The target is a cyclase from the Terrabacteria group, possibly a single domain of it.

Target sequence: MTFMLTRIQVGDYDAWKPMFDKDEPGARGSAKGYRILRSVDNPGEVTLLIEFASVDDAKVGRERLLASGVLDRFADKDLPKIVEEAEAHTY

Starting antibody Fv, with heavy (HC) and light (LC) chains each numbered sequentially: VH: QVQLQQPGAELVRPGASVKLSCKASGYTFTDSAMNWFKQRPDQGLEWIGRILPLDGNTHYNQKFKDKAILTVDRSSSTAYMQLSSLTSEDSAVYYCTRLGPDPDLKVLTLYWGQGTSVTVSS VL: DVVMTQTPLSLPVSLGDQASISCRSSQTFPPEFEDLLLHWYLQKPGQSPKLLIYKISNRASGVPDRFSGSGSGTDFTLKISRVEAEDLGVYFCSQILLLPLTFGGGTKLEIK

Folding the sequences together gives this model.
């Protein structure tokens, strides 16, 4: 599985979530799904895993996200990385 | 095709303000940040700032924070930059640029307007 | 801020010469973004800049093979193997990932 991985300190999650849902940049246009992970000790910090069918699709999504400038407002963030699942296991 | 229309020239007096326009077409205006650059003949390209047409959020180069104000009109797909307290140092060509994907090259690049030549003279 | 230092600023050549333009960034880019970042633009007199080379080494549509880009880390190079009259103008390197967006100071390619 291929993911676009992004960590962002969004602060107020409920104020941020509608902007994520709209996806006006179209960053998730070819996405298969997503997971939003919230830090337990800092619930304003999110980690986004956006699943794509391929690395190329994920790169297009990342380019749309970066082109939009929507990340500019977040000073504390990691820029979006493209990662592949090396292993998944259930214990 | 992406097009960014700018007026060709503006002649203004020292101390005045000017509002430069950039009308966008050929893409969804809210999808991409609109950037502005200053170019003087003996200086390179300087990034002034950018605005997100989606919600009007802006980010400025600190050098231009007190010089430029960026706005958009979503209904007309037009971006604006107001320059204030003009001096001869503000005489330059000003470009609007869209940062966006090139559909053929699949690359993130800048799409340039034609530029507006601002001349500040007495 | 990422400073893009371009040399030379003026490059007088004869037609048919090889030309080489250097661009150095003040910092490395994050490795996962290196393939997005360094573009070269050509600005001909009276025109806006046009994309020439993207992602360090890829020619934009319609750009002749006499143009080549290379580099890694902080050091990047644009080469023109045999300069033609249509190649004259100002060349800029750029980075467009980190704010403020920054360009090199430009290299004016002109006939001796």
């Amino acid at each position: 599985m291929t993911f676009m991985l992004t960590r962002i300190q969004v602060g107020d999650y409920d104020a941020w979530k509608p902007m994520f849902d709209k996806d006006e940049p179209g960053a998730r246009g070819s996405a298969k799904g997503y997971r939003i992970l919230r830090s337990v000790d800092n619930p304003g910090e999110v980690t986004l895993l956006i699943e794509f069918a391929s690395v190329d699709d994920a790169k297009v999504g990342r380019e749309r996200l970066l082109a939009s400038g929507v990340l500019d407002r977040f000073a504390d963030k990691d820029l979006p990385k493209i990662v592949e699942e090396a292993e998944a296991h259930t214990y | 095709q992406v097009q960014l229309q700018q007026p060709g020239a503006e002649l203004v007096r020292p101390g005045a303000s000017v509002k430069l326009s950039c009308k966008a077409s050929g893409y969804t205006f809210t999808d991409s940040a609109m950037n502005w650059f200053k170019q003087r003949p003996d200086q390179g390209l300087e990034w002034i700032g950018r605005i997100l047409p989606l919600d009007g959020n802006t980010h400025y180069n600190q050098k231009f924070k007190d010089k430029a104000i960026l706005t958009v009109d979503r209904s007309s797909s037009t971006a604006y930059m107001q320059l204030s307290s003009l001096t001869s140092e503000d005489s330059a060509v000003y470009y609007c640029t869209r940062l966006g994907p090139d559909p053929d090259l699949k690359v993130l690049t800048l799409y340039w307007g034609q530029g507006t030549s601002v001349t500040v003279s007495s | 801020d990422v400073v893009m230092t371009q040399t030379p600023l003026s490059l007088p050549v004869s037609l048919g010469d090889q030309a080489s333009i250097s661009c150095r960034s003040s910092q490395t880019f994050p490795p996962e973004f290196e393939d997005l970042l360094l573009h070269w633009y050509l600005q001909k007199p009276g025109q806006s800049p046009k994309l020439l080379i993207y992602k360090i080494s890829n020619r934009a549509s319609g750009v002749p093979d006499r143009f080549s880009g290379s580099g890694s880390g902080t050091d990047f190079t644009l080469k023109i193997s045999r300069v033609e009259a249509e190649d004259l103008g100002v060349y800029f390197c750029s980075q467009i990932l980190l704010l403020p967006l920054t360009f090199g100071g430009g290299t004016k390619l002109e006939i001796k």

Every structure and binding outcome described here comes from computation rather than experiment.

The HC Arg50 to Tyr change is predicted to hurt binding severely. In the starting design, which serves as the baseline, this CDR-H2 arginine forms a salt bridge with the target's Asp72. Tyrosine has no positive charge to offer, a likely reason why the variant finds no reliable binding position.

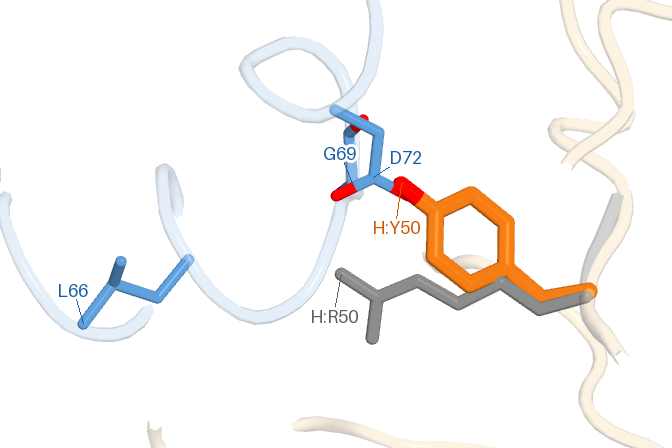
HC Arg50 to Tyr, laid onto the earlier design's pose, with the old side chain gray, the new one orange and target Leu66, Gly69 and Asp72 blue. Here and below, any dashes link polar atoms that lie close in one sampled model; a bond that most other predictions lack is treated as absent in the text.

If LC Leu97 to Phe is introduced, binding is expected to weaken greatly. This CDR-L3 leucine rests against target Leu79, whereas the variant cannot be placed with confidence. Both side chains are hydrophobic, so the difficulty may be the larger, flatter ring.

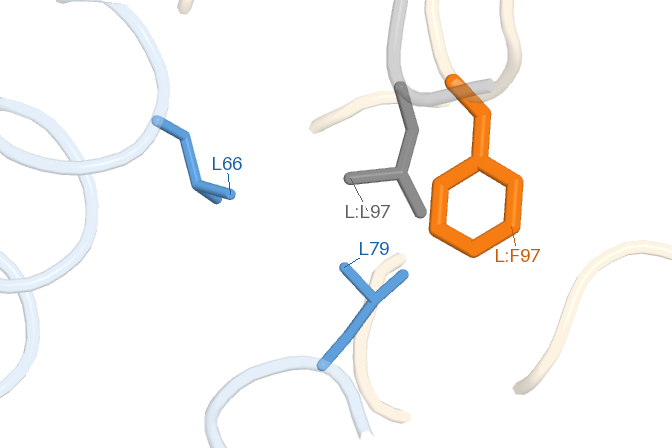
LC Leu97 to Phe, with target Leu66 and Leu79.

For HC Leu108 to Phe, the computed effect on binding is strongly unfavorable. From CDR-H3, the leucine lies against Glu63 and Ala67 on a target helix. With phenylalanine the modeled arrangement becomes uncertain, perhaps because there is little room for a ring so close to the helix.

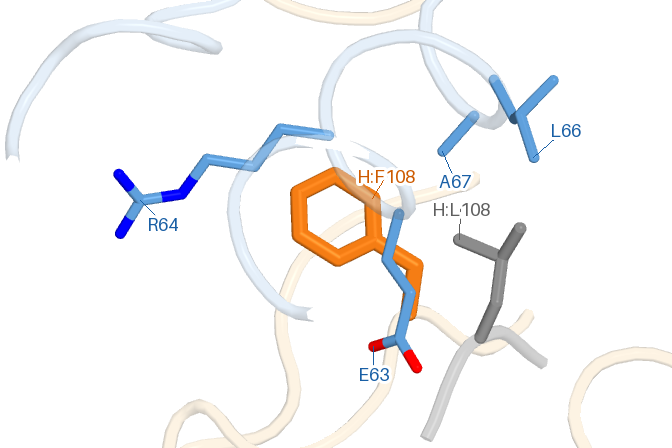
HC Leu108 to Phe, with target Glu63, Arg64, Leu66 and Ala67.

Modeling suggests that, with HC Ala33 changed to Ser, the binder loses affinity. The backbone of this CDR-H1 residue hydrogen-bonds to that of target Ala67. Serine keeps the bond and adds one from its hydroxyl to the same backbone. The added bond may not repay the cost of stripping water from a polar group.

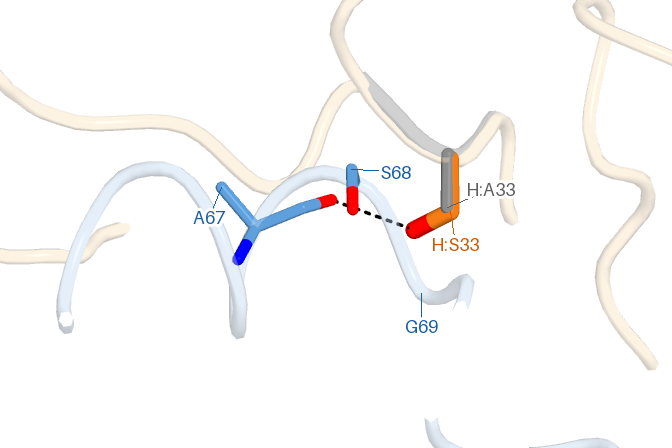
HC Ala33 to Ser, with target Ala67, Ser68 and Gly69.

With HC Leu54 to Lys and HC Pro101 to Asn together, predicted binding goes down sharply. Leu54 in CDR-H2 leans on target Glu24, while Pro101 in CDR-H3 has no lasting contact with the target. Lysine might seem a natural partner for glutamate, but no dependable complex emerges, and the two changes cannot be judged separately.

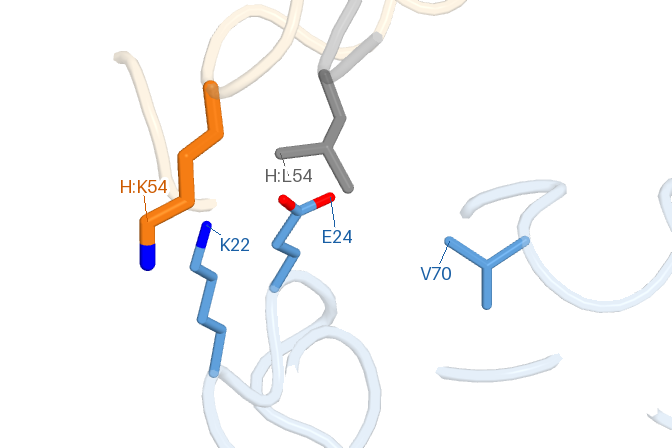
HC Leu54 to Lys, with target Lys22, Glu24 and Val70.

The HC Arg50 to Lys change badly hurts modeled binding. Lysine keeps the charge that pairs with target Asp72, yet, like tyrosine, it leaves the complex poorly defined. Charge alone seems insufficient: the site probably needs arginine's reach and its flat guanidinium group, which can engage both oxygens of a carboxylate.

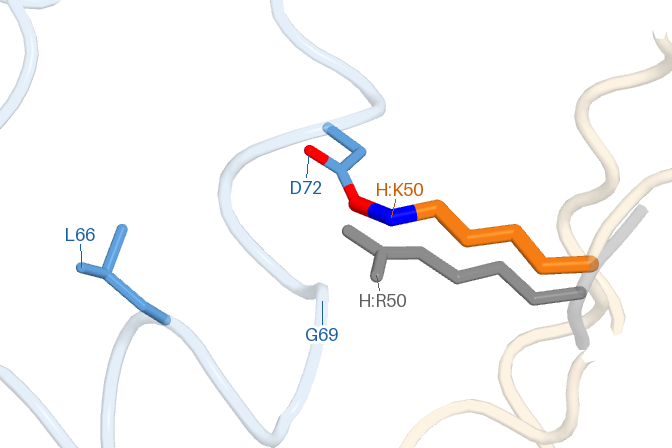
HC Arg50 to Lys, with target Leu66, Gly69 and Asp72.

If LC Leu98 becomes Asn, binding is predicted to weaken. This CDR-L3 leucine only grazes target Leu79, and the shorter, polar asparagine keeps no consistent hold on the target. Even a marginal hydrophobic contact may have value.

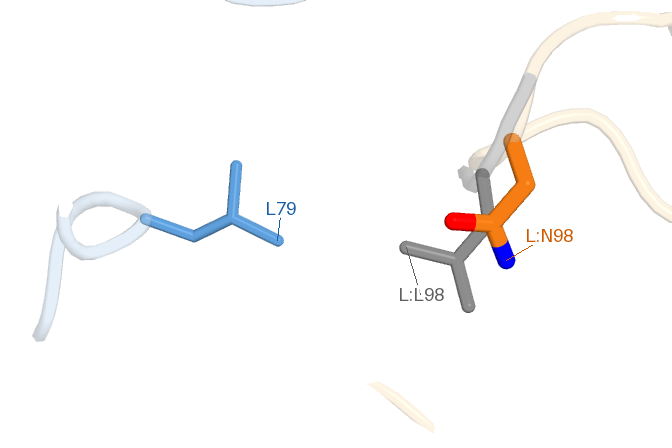
LC Leu98 to Asn, with target Leu79.

The calculated effect of LC Leu98 to Arg is unfavorable. Despite its length, arginine also gives up the faint contact with target Leu79 and finds no other partner. The two substitutions suggest a preference for nonpolar character, whether for meeting the target or for supporting the loop.

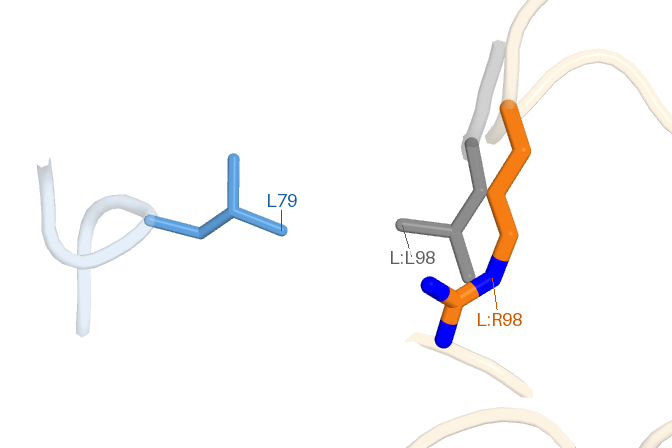
LC Leu98 to Arg, with target Leu79.

Modeling indicates that, given LC Asp35 to Gly and LC Leu99 to Ser, the binder loses much of its affinity. In the baseline, Asp35 in CDR-L1 brushes target Arg62, and Leu99 in CDR-L3 sits against target Asp72. The variant has no well-defined placement. Glycine may loosen its loop and serine removes packing surface, so either or both could be responsible.

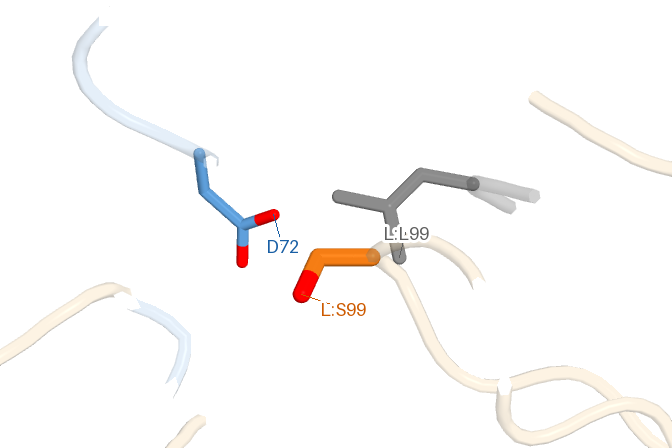
LC Leu99 to Ser, with target Asp72.

With HC Pro101 to His and LC Leu97 to Phe, computed binding falls steeply. The proline has no regular target partner, the leucine meets target Leu79, and the variant's position on the target is unresolved. Since Phe97 alone causes a large predicted loss, little can be learned about the histidine.

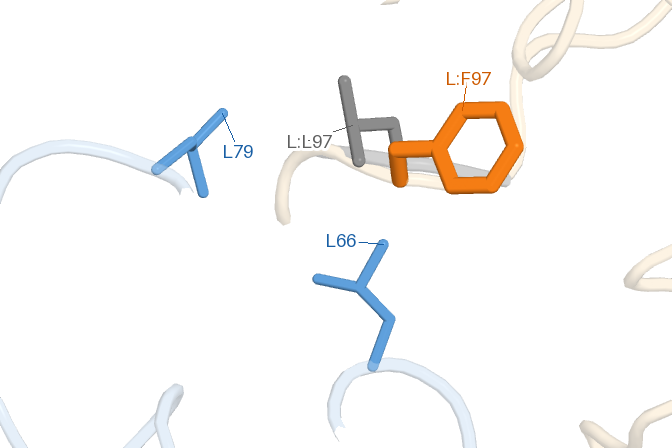
LC Leu97 to Phe, with target Leu66 and Leu79.

The paired change of HC Pro101 to Phe and LC Leu99 to Phe is predicted to help binding. Where proline made no sustained contact, HC Phe101 lies against target Val60 and Glu63. LC Phe99 retains the contact with target Asp72 and extends to Gly69, whose lack of a side chain leaves helix surface open to a ring.

Elsewhere, HC Leu52 gains packing against target Arg73, HC His59 hydrogen-bonds to target Asp72, and the framework residue HC Arg74 forms a salt bridge with target Glu24. HC Leu108 stops packing against target Glu63. Broader coverage plausibly explains the gain, though neither ring can be credited alone. This variant becomes the baseline.

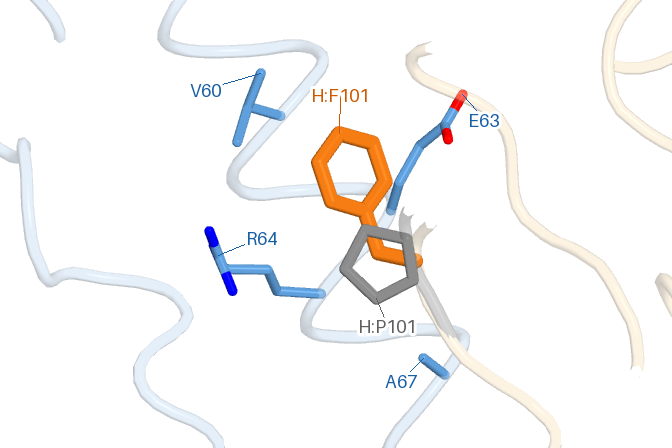
HC Pro101 to Phe, with target Val60, Glu63, Arg64 and Ala67.

If HC Asp55 to Glu and LC Leu36 to Glu are introduced, binding is expected to weaken markedly. In CDR-H2, the longer HC Glu55 trades a salt bridge with target Arg73 for one with Lys22 and comes close to the target's Glu24. In CDR-L1, LC Glu36 bridges to target Arg62, but puts a negative charge beside target Glu63, against which the leucine had packed.

The salt bridge between HC Arg74 and target Glu24 also disappears, as does the packing of HC Arg50 on target Asp72. Repulsion and lost contacts probably outweigh the new ion pairs, though each change's share is unknown.

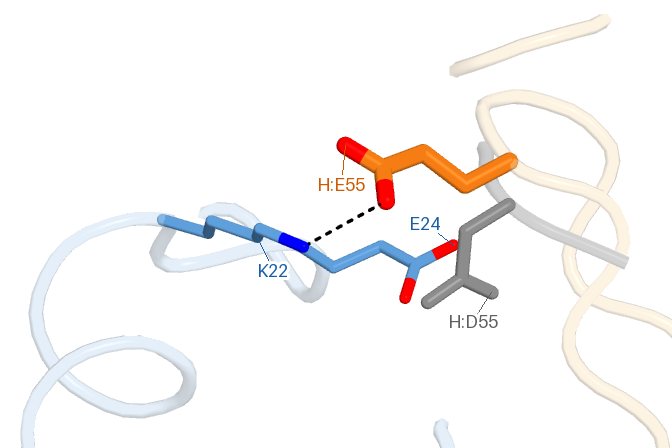
HC Asp55 to Glu, with the old binder laid onto the new pose and target Lys22 and Glu24 drawn.

For HC Gly100 to Ala, the predicted effect is unfavorable. Either residue makes only glancing contact with target Ala67, so the contacts do not explain the loss. CDR-H3 may need a backbone conformation that glycine adopts more easily.

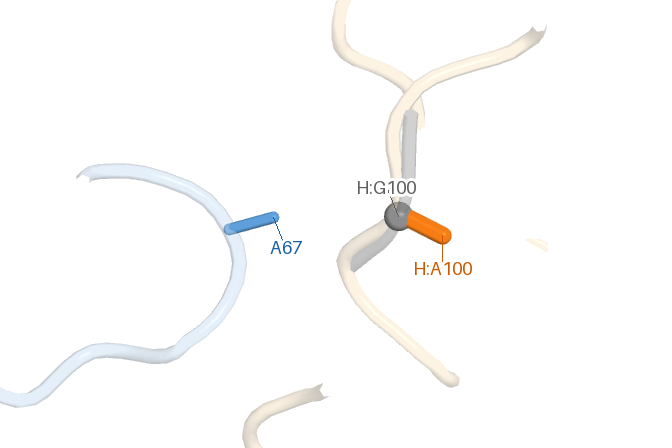
HC Gly100 to Ala, with target Ala67.

Modeling suggests that, with HC Leu108 changed to Ile, the binder gains affinity. In the baseline, leucine packs against target Leu66 and Ala67 and makes a backbone hydrogen bond to Glu63. Isoleucine lacks that bond in this model but packs against all of these residues, and HC Thr30 gains a hydrogen bond to target Glu24. Branching nearer the backbone may fit the helix better without the bulk of phenylalanine. The change joins the baseline.

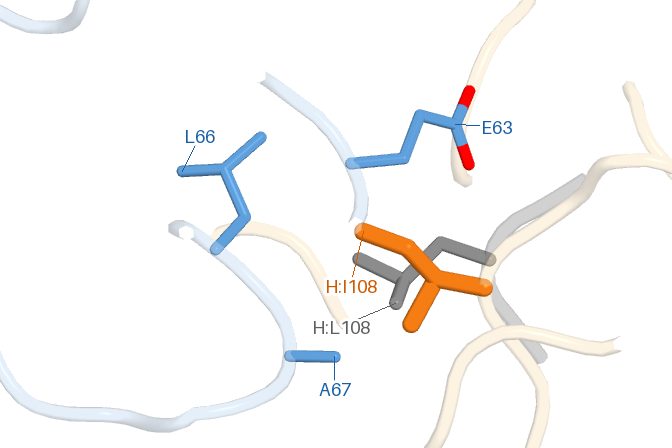
HC Leu108 to Ile, with target Glu63, Leu66 and Ala67.

With HC Val107 to Thr, predicted binding goes up, and the change is kept. Both residues only skim target Glu63 from CDR-H3, so the contacts offer no clear cause. Threonine preserves valine's shape, and its hydroxyl may be better suited to a position near water and a carboxylate.

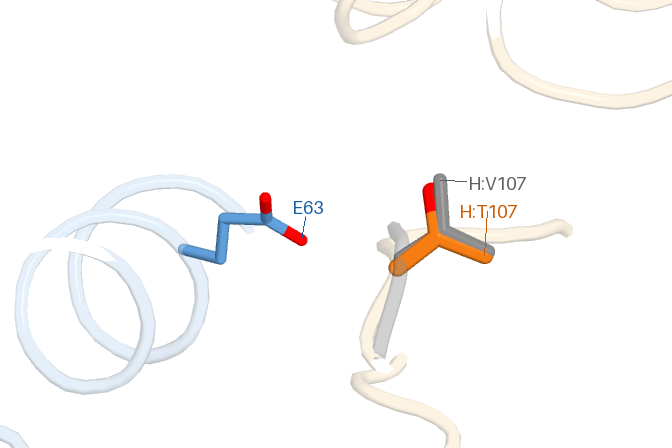
HC Val107 to Thr, with target Glu63.

The best design overall combines HC Pro101 to Phe, HC Val107 to Thr, HC Leu108 to Ile and LC Leu99 to Phe. It is predicted to bind far better than the starting design, with a confidently modeled interface.

Final sequence: VH: QVQLQQPGAELVRPGASVKLSCKASGYTFTDSAMNWFKQRPDQGLEWIGRILPLDGNTHYNQKFKDKAILTVDRSSSTAYMQLSSLTSEDSAVYYCTRLGFDPDLKTITLYWGQGTSVTVSS VL: DVVMTQTPLSLPVSLGDQASISCRSSQTFPPEFEDLLLHWYLQKPGQSPKLLIYKISNRASGVPDRFSGSGSGTDFTLKISRVEAEDLGVYFCSQILLFPLTFGGGTKLEIK

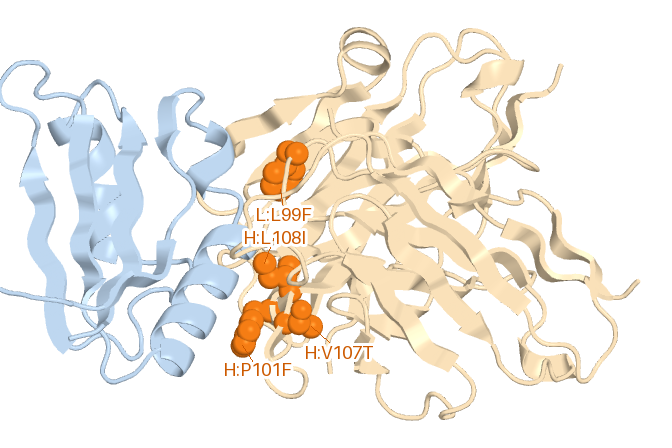
The final complex, with the target pale blue, the binder pale orange and side chains that differ from the start as orange spheres.

The predictions favor a binder that covers the target's helical surface from Val60 to Arg73 with well-fitted hydrophobic side chains. HC Phe101 lies over target Val60, Glu63 and Arg64, and LC Phe99 over Gly69 and Asp72, the two rings being favored as a pair. HC Ile108 meets target Glu63 and Ala67 and, in the final model, regains the backbone hydrogen bond to Glu63. LC Phe33 and Leu97 cover the patch around target Leu66 and Leu79, while HC Leu52 rests on target Gly69, Val70 and Arg73.

Specific polar partners complete the modeled fit: HC Arg50 and His59 for target Asp72, HC Asp55 for Arg73, HC Thr30 and Arg74 for Glu24, and LC Lys55 for Glu63. HC Ala33 bonds backbone to backbone with target Ala67 and Ser68. The models also prefer glycine at HC 100 and threonine at HC 107.

They disfavor replacing HC Arg50, even with lysine, placing phenylalanine at HC 108 or LC 97, and adding polarity at HC 33 or LC 98. New acidic groups near target Glu24 and Glu63 are probably best avoided too, even when they bring salt bridges of their own.